The target is a DUF4258 domain-containing protein from Eubacteriales, and the sequence shown may be a single domain of it. Its binding site combines helices rich in basic residues, neighbouring strands, and a loop that presents acidic and hydrophobic side chains side by side.

Target sequence: MNFDKLKELCRLSRIKWSKHALERMQERNIRRDDVKNCIMHGEIIENYPDDFPHPSCLIYGYTINDRSVIHVVVSCNGENIGIITAYFPDSDEFENDLKTRKR

The binder is a nanobody with this starting sequence: EVQLVESGGGVVQPGGSLRLSCAASGFTLRDDTMYWYRQAAGIERELIAAISTEGITKYVDSVKGRFTISRDNSENTMYLQMNSLRAEDTGLYYCARRDPDKLIGPGLAALIWGQGTLVTVSS

Residues are numbered sequentially along each chain, without an antibody numbering scheme. All structures and outcomes are computed rather than measured, with each change judged by how a structure prediction model scores the interface.

At the start, binder T33, A50, S52, I56 and K58 gather around target F52. Binder P100 rests against target H20, while binder D31, R98 and D101 form salt bridges with target K19, D51 and R28, respectively. Each round alters the parent, the best design up to that point.

Round 1 makes the change P106R in CDR3, and predicted binding is essentially unchanged. The proline only grazes target Y48, whereas the arginine forms a salt bridge with target E93 but also approaches the positive target R101. Attraction and repulsion may cancel. The starting design remains the parent.

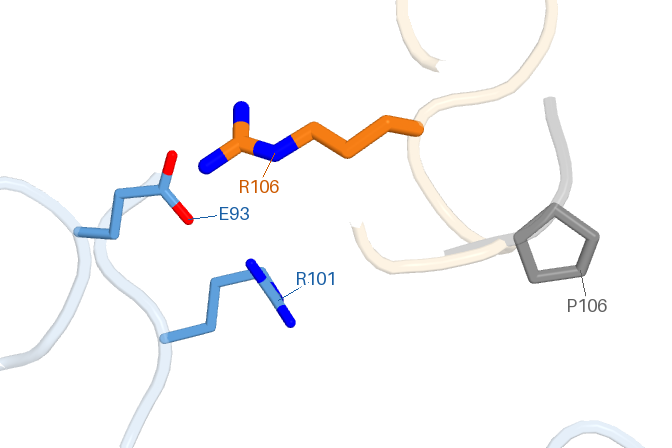
P106R beside target E93 and R101, with the old binder overlaid on the new pose, the old side chain gray, the new one orange and target residues blue. The close-ups each come from a single predicted structure, whose polar contacts are dashed; the discussion ignores those that don't recur across predictions.

Round 2 tests L103R in CDR3, which is superior by the score. Leucine contributes a backbone hydrogen bond to target R101. Arginine lies against target Y48 and R101 and pairs with target D51, so its long stem and charged tip both appear useful. Binder D101 also gains a hydrogen bond to target T85. L103R is carried forward.

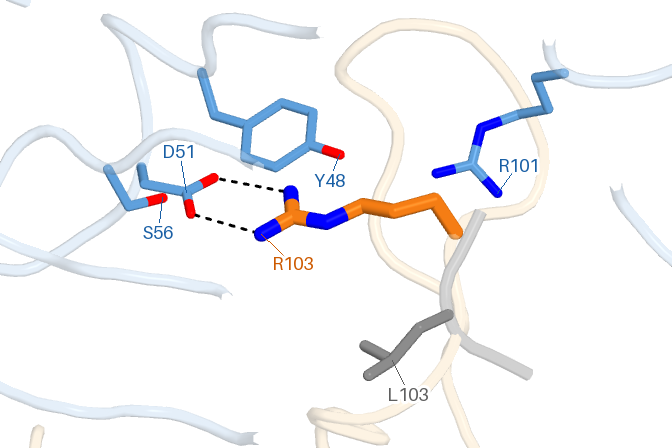
L103R with target Y48, D51, S56 and R101, the old binder overlaid on the new pose.

In round 3, the CDR2 change A50V is predicted to strengthen binding. Both side chains contact target F52, and the larger valine plausibly fits the ring more snugly. The pose also shifts, so the benefit may not be local. Binder D101 settles against target T85 and binder K102 against target Y48. Meanwhile, binder T33 draws back from target F52, and binder D31 leaves target K19 and nears the like-charged target E23. A50V joins the parent.

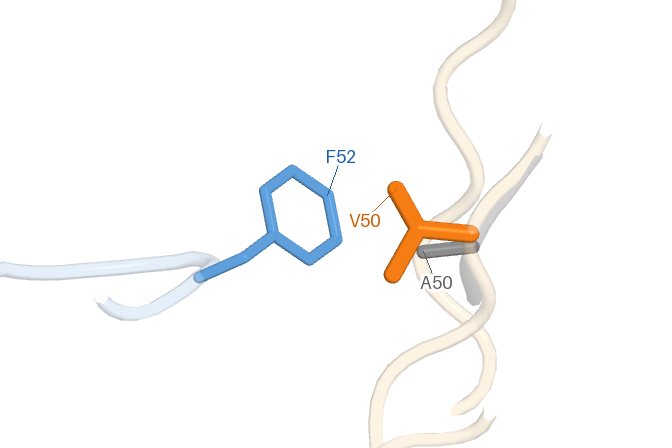
A50V beside target F52.

Round 4 introduces A109F in CDR3, and the variant is far inferior by the score. Alanine has no consistent contact with the target, and the phenylalanine variant cannot be placed reliably. The bulky ring might disturb the loop, but no contacts establish this.

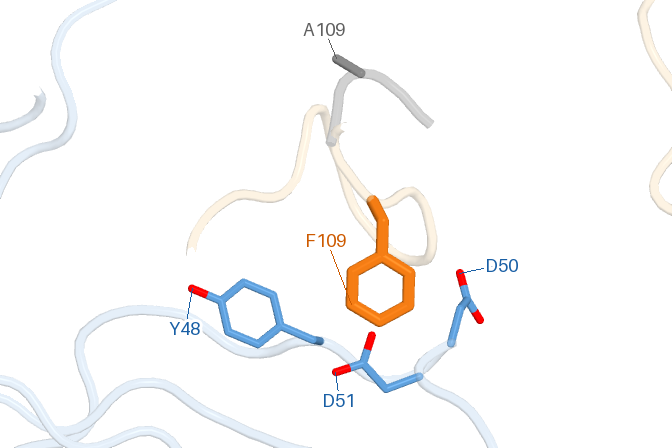
A109F overlaid on the parent's pose, near target Y48, D50 and D51.

G105E, the CDR3 change of round 5, is predicted to diminish binding. Glycine brushes target R101, while glutamate makes only glancing contact with target E46, another acid. Binder K102 gives up target Y48 and D51 to binder R103. Replacing a flexible glycine may reshape the loop without supplying a useful partner. The parent is kept.

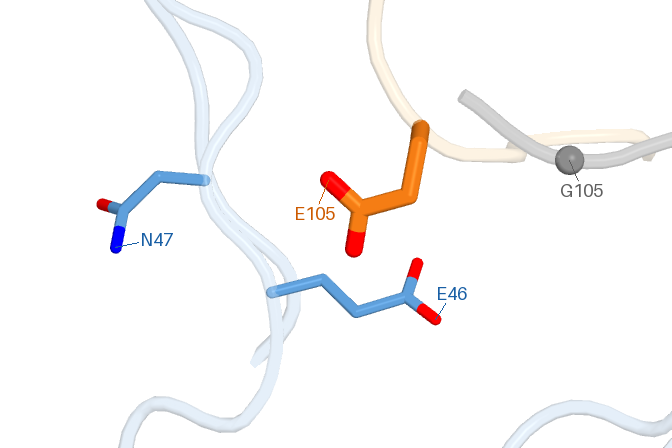
G105E near target E46 and N47, the old binder overlaid on the new pose.

Round 6 tries R98K in CDR3, which is predicted to weaken binding greatly. Lysine preserves the salt bridge to target D51, yet binder K102 loses target Y48, D51 and V73 as binder R103 moves in. Charge alone seems insufficient here. Arginine's reach and broad hydrogen-bonding group may help organize the loop.

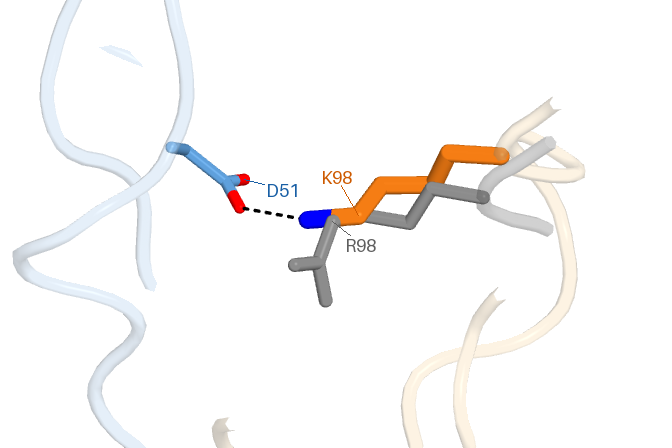
R98K beside target D51.

With S52M in CDR2, round 7 gives a far inferior score. The small serine nestles against target F52 and P53, whereas the methionine variant has no dependable pose. A likely reading is that this spot, although hydrophobic, lacks room for a long side chain.

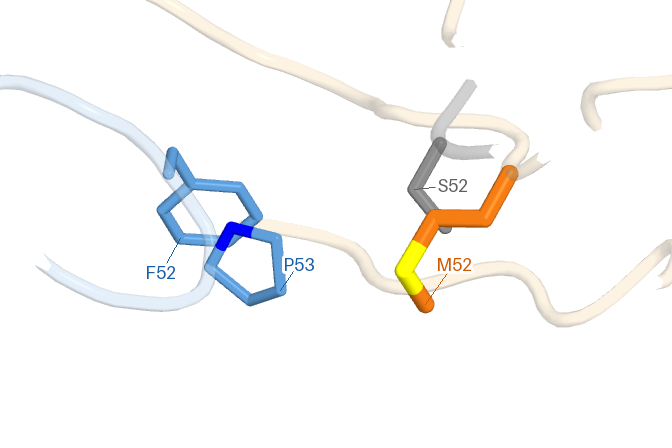
S52M beside target F52 and P53.

Round 8 makes the CDR3 change R98L, and predicted binding is sharply diminished. Leucine cannot form a salt bridge and scarcely reaches target D51, and binder K102 again yields its place to R103. Since lysine keeps the charge and also fares poorly, the position appears to need arginine's particular geometry.

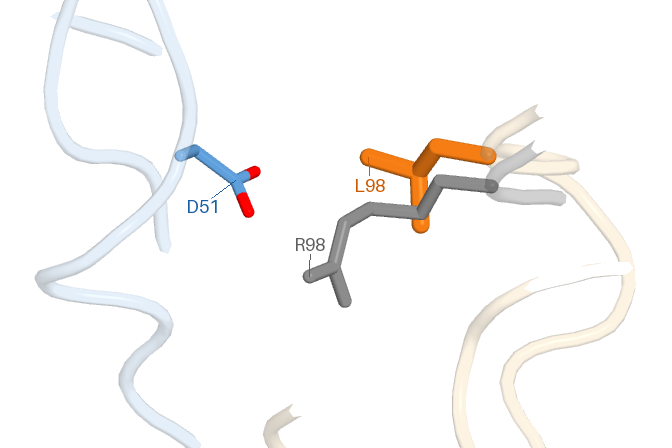
R98L beside target D51.

In round 9, P106I in CDR3 is far inferior by the score. In the current parent, proline lies against target Y48, and isoleucine does likewise. However, the pose shifts, binder K102 loses target Y48 and D51, and binder D101 loses its packing with target T85. Proline's value may lie in restraining the backbone.

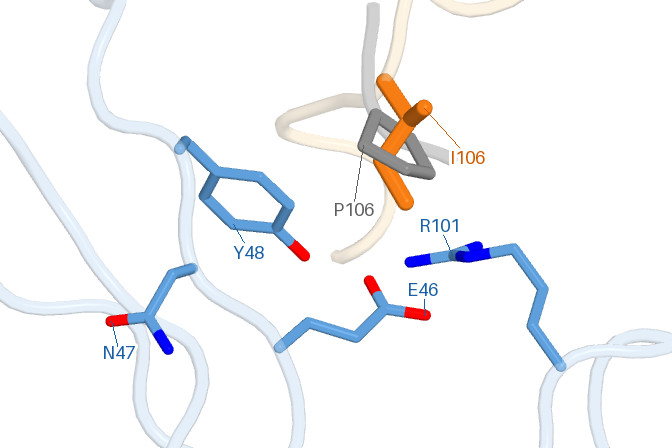
P106I with target E46, N47, Y48 and R101.

Round 10 examines D101E in CDR3, a change predicted to weaken binding substantially. Aspartate forms a salt bridge with target R28, hydrogen bonds to target T85, and sits against T85 and Y87, with a backbone hydrogen bond to the latter. Glutamate keeps target R28 and T85 and adds a hydrogen bond to target H20, but no longer engages Y87. Its extra methylene may spoil a close fit.

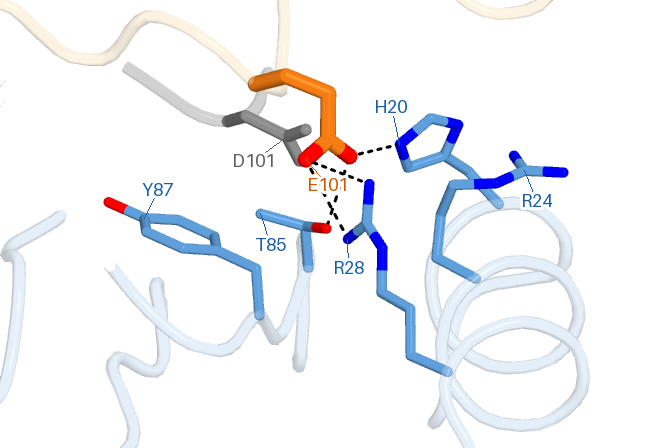
D101E among target H20, R24, R28, T85 and Y87.

Round 11 brings K102M in CDR3, and the result is much inferior by the score. Lysine lies along target Y48 and V73, pairs with target D51 and has a backbone hydrogen bond to target R101. Methionine merely skims target V73 and Y87. Similar length apparently cannot hold this arrangement without the charged tip.

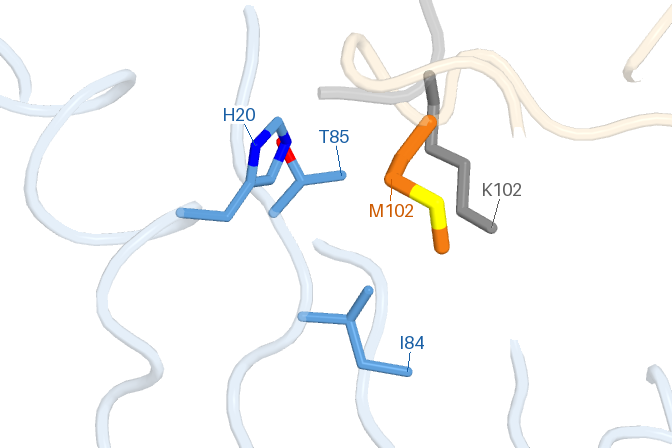
K102M with target H20, I84 and T85, the old binder overlaid on the new pose.

The change in round 12, T33V in CDR1, is predicted to diminish binding greatly. Both residues have only marginal contact with target F52, so local contacts do not explain the result. Binder K102 loses target Y48, D51 and V73, which hints that the threonine hydroxyl supports CDR3 indirectly.

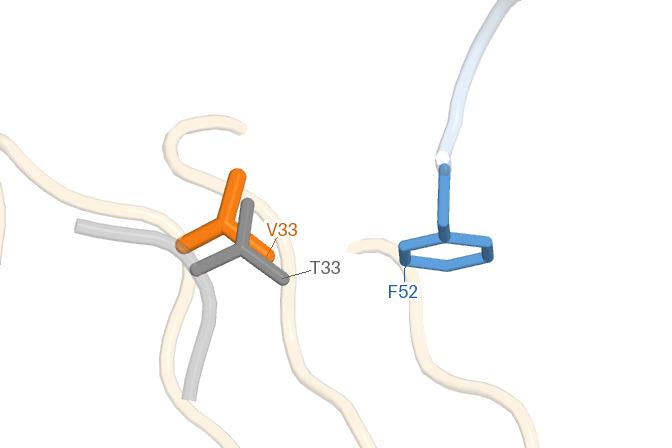
T33V beside target F52.

Round 13 tests K102V in CDR3, and predicted binding weakens severely. The variant has no reliable pose to inspect. Short, neutral valine cannot reproduce lysine's salt bridge to target D51 and, like methionine, suggests a need for positive charge here.

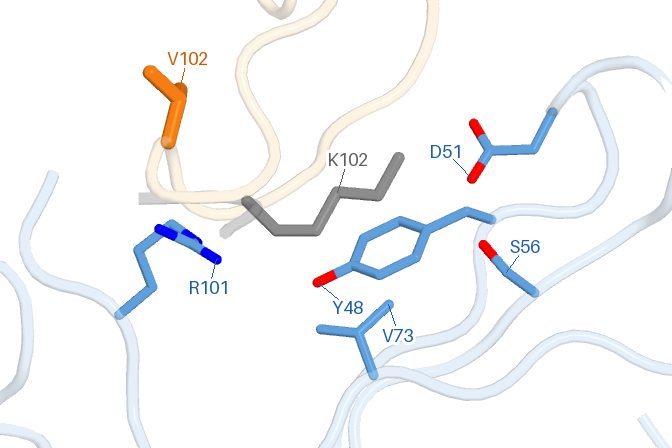
K102V overlaid on the parent's pose, with target Y48, D51, S56, V73 and R101.

Round 14 applies P106R to the parent carrying L103R and A50V, where it is far inferior by the score. Proline's contact with target Y48 gives way to arginine packing against target P49, and binder K102 loses target Y48, D51 and V73. The same change is neutral in round 1, when proline hardly meets the target. The cost of a substitution can thus depend on the surrounding sequence and pose.

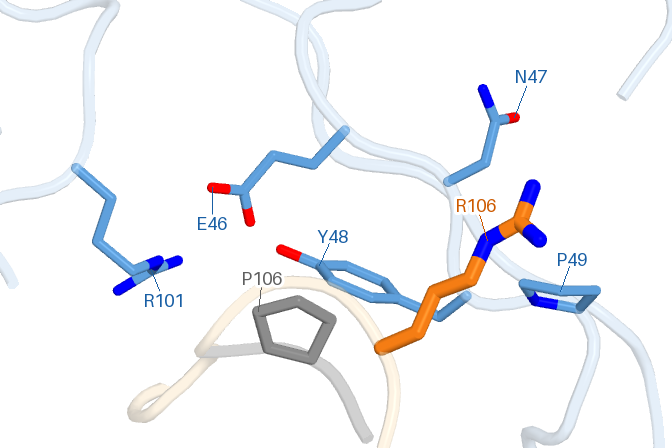
P106R with target E46, N47, Y48, P49 and R101.

In round 15, P100L in CDR3 is predicted to weaken binding by a wide margin. Leucine retains proline's contact with target H20 and adds target I84. The pose shifts, restoring the salt bridge from binder D31 to target K19 but separating binder K102 from target Y48 and D51. Binder D101 also stops packing against target T85. Disturbing the loop seems to outweigh the added contacts, and the parent stands.

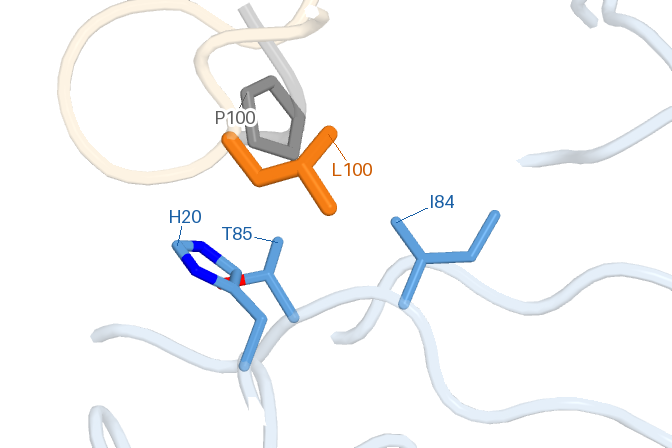
P100L with target H20, I84 and T85.

Round 16 makes the CDR1 change D32Y, which is predicted to boost binding greatly. Aspartate has no stable target partner, whereas tyrosine both lies against target H20 and hydrogen bonds to it. An aromatic ring with a polar group plausibly suits histidine well. The pose shifts too, bringing binder D31 against target K19 and binder R103 against target Y48. Binder K102 leaves target Y48 and D51 to pair with target E93, so its earlier contacts appear replaceable. D32Y is carried forward.

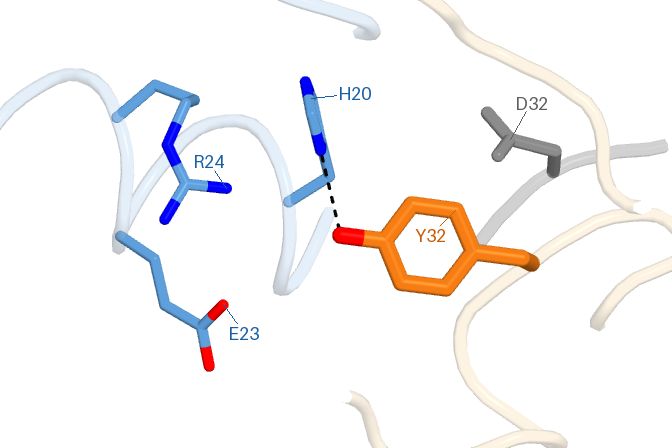
D32Y with target H20, E23 and R24.

The best design combines D32Y, A50V and L103R. It is far superior to the start by the score, and its interface is modelled with confidence.

Final sequence: EVQLVESGGGVVQPGGSLRLSCAASGFTLRDYTMYWYRQAAGIERELIAVISTEGITKYVDSVKGRFTISRDNSENTMYLQMNSLRAEDTGLYYCARRDPDKRIGPGLAALIWGQGTLVTVSS

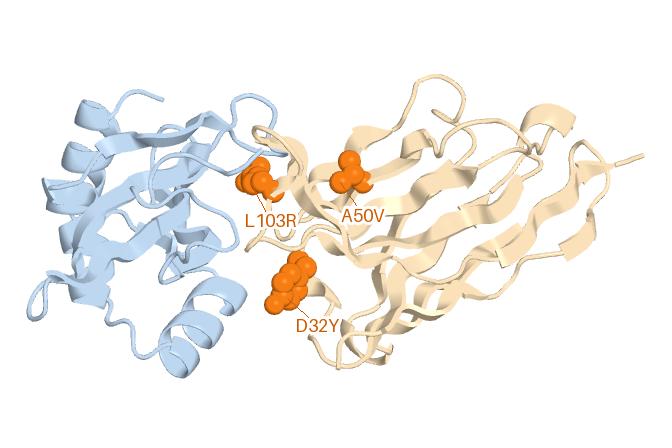
The final complex, with the target pale blue, the binder pale orange and the side chains of D32Y, A50V and L103R as orange spheres.

For this target, the predictions favor compact packing around target F52 and P53. Binder V50, S52, I56 and K58 supply it, with a modest hydrophobic side chain at 50 and a small one at 52, while binder E54 hydrogen bonds to target H54. At target H20, they favor binder tyrosine at 32 and proline at 100, with a short acid at 101 that also reaches target R28 and T85. Positive side chains complete the interface: binder R98 and R103 pair with target D51, and binder K102 with target E93.

The predictions argue against bulk at binder positions 52 and 109, uncharged residues at 102, glutamate in place of G105, and replacing the CDR3 prolines. Even conservative changes such as T33V, R98K and D101E are best avoided, since keeping a residue's size or charge does not ensure that the modelled interface keeps its shape.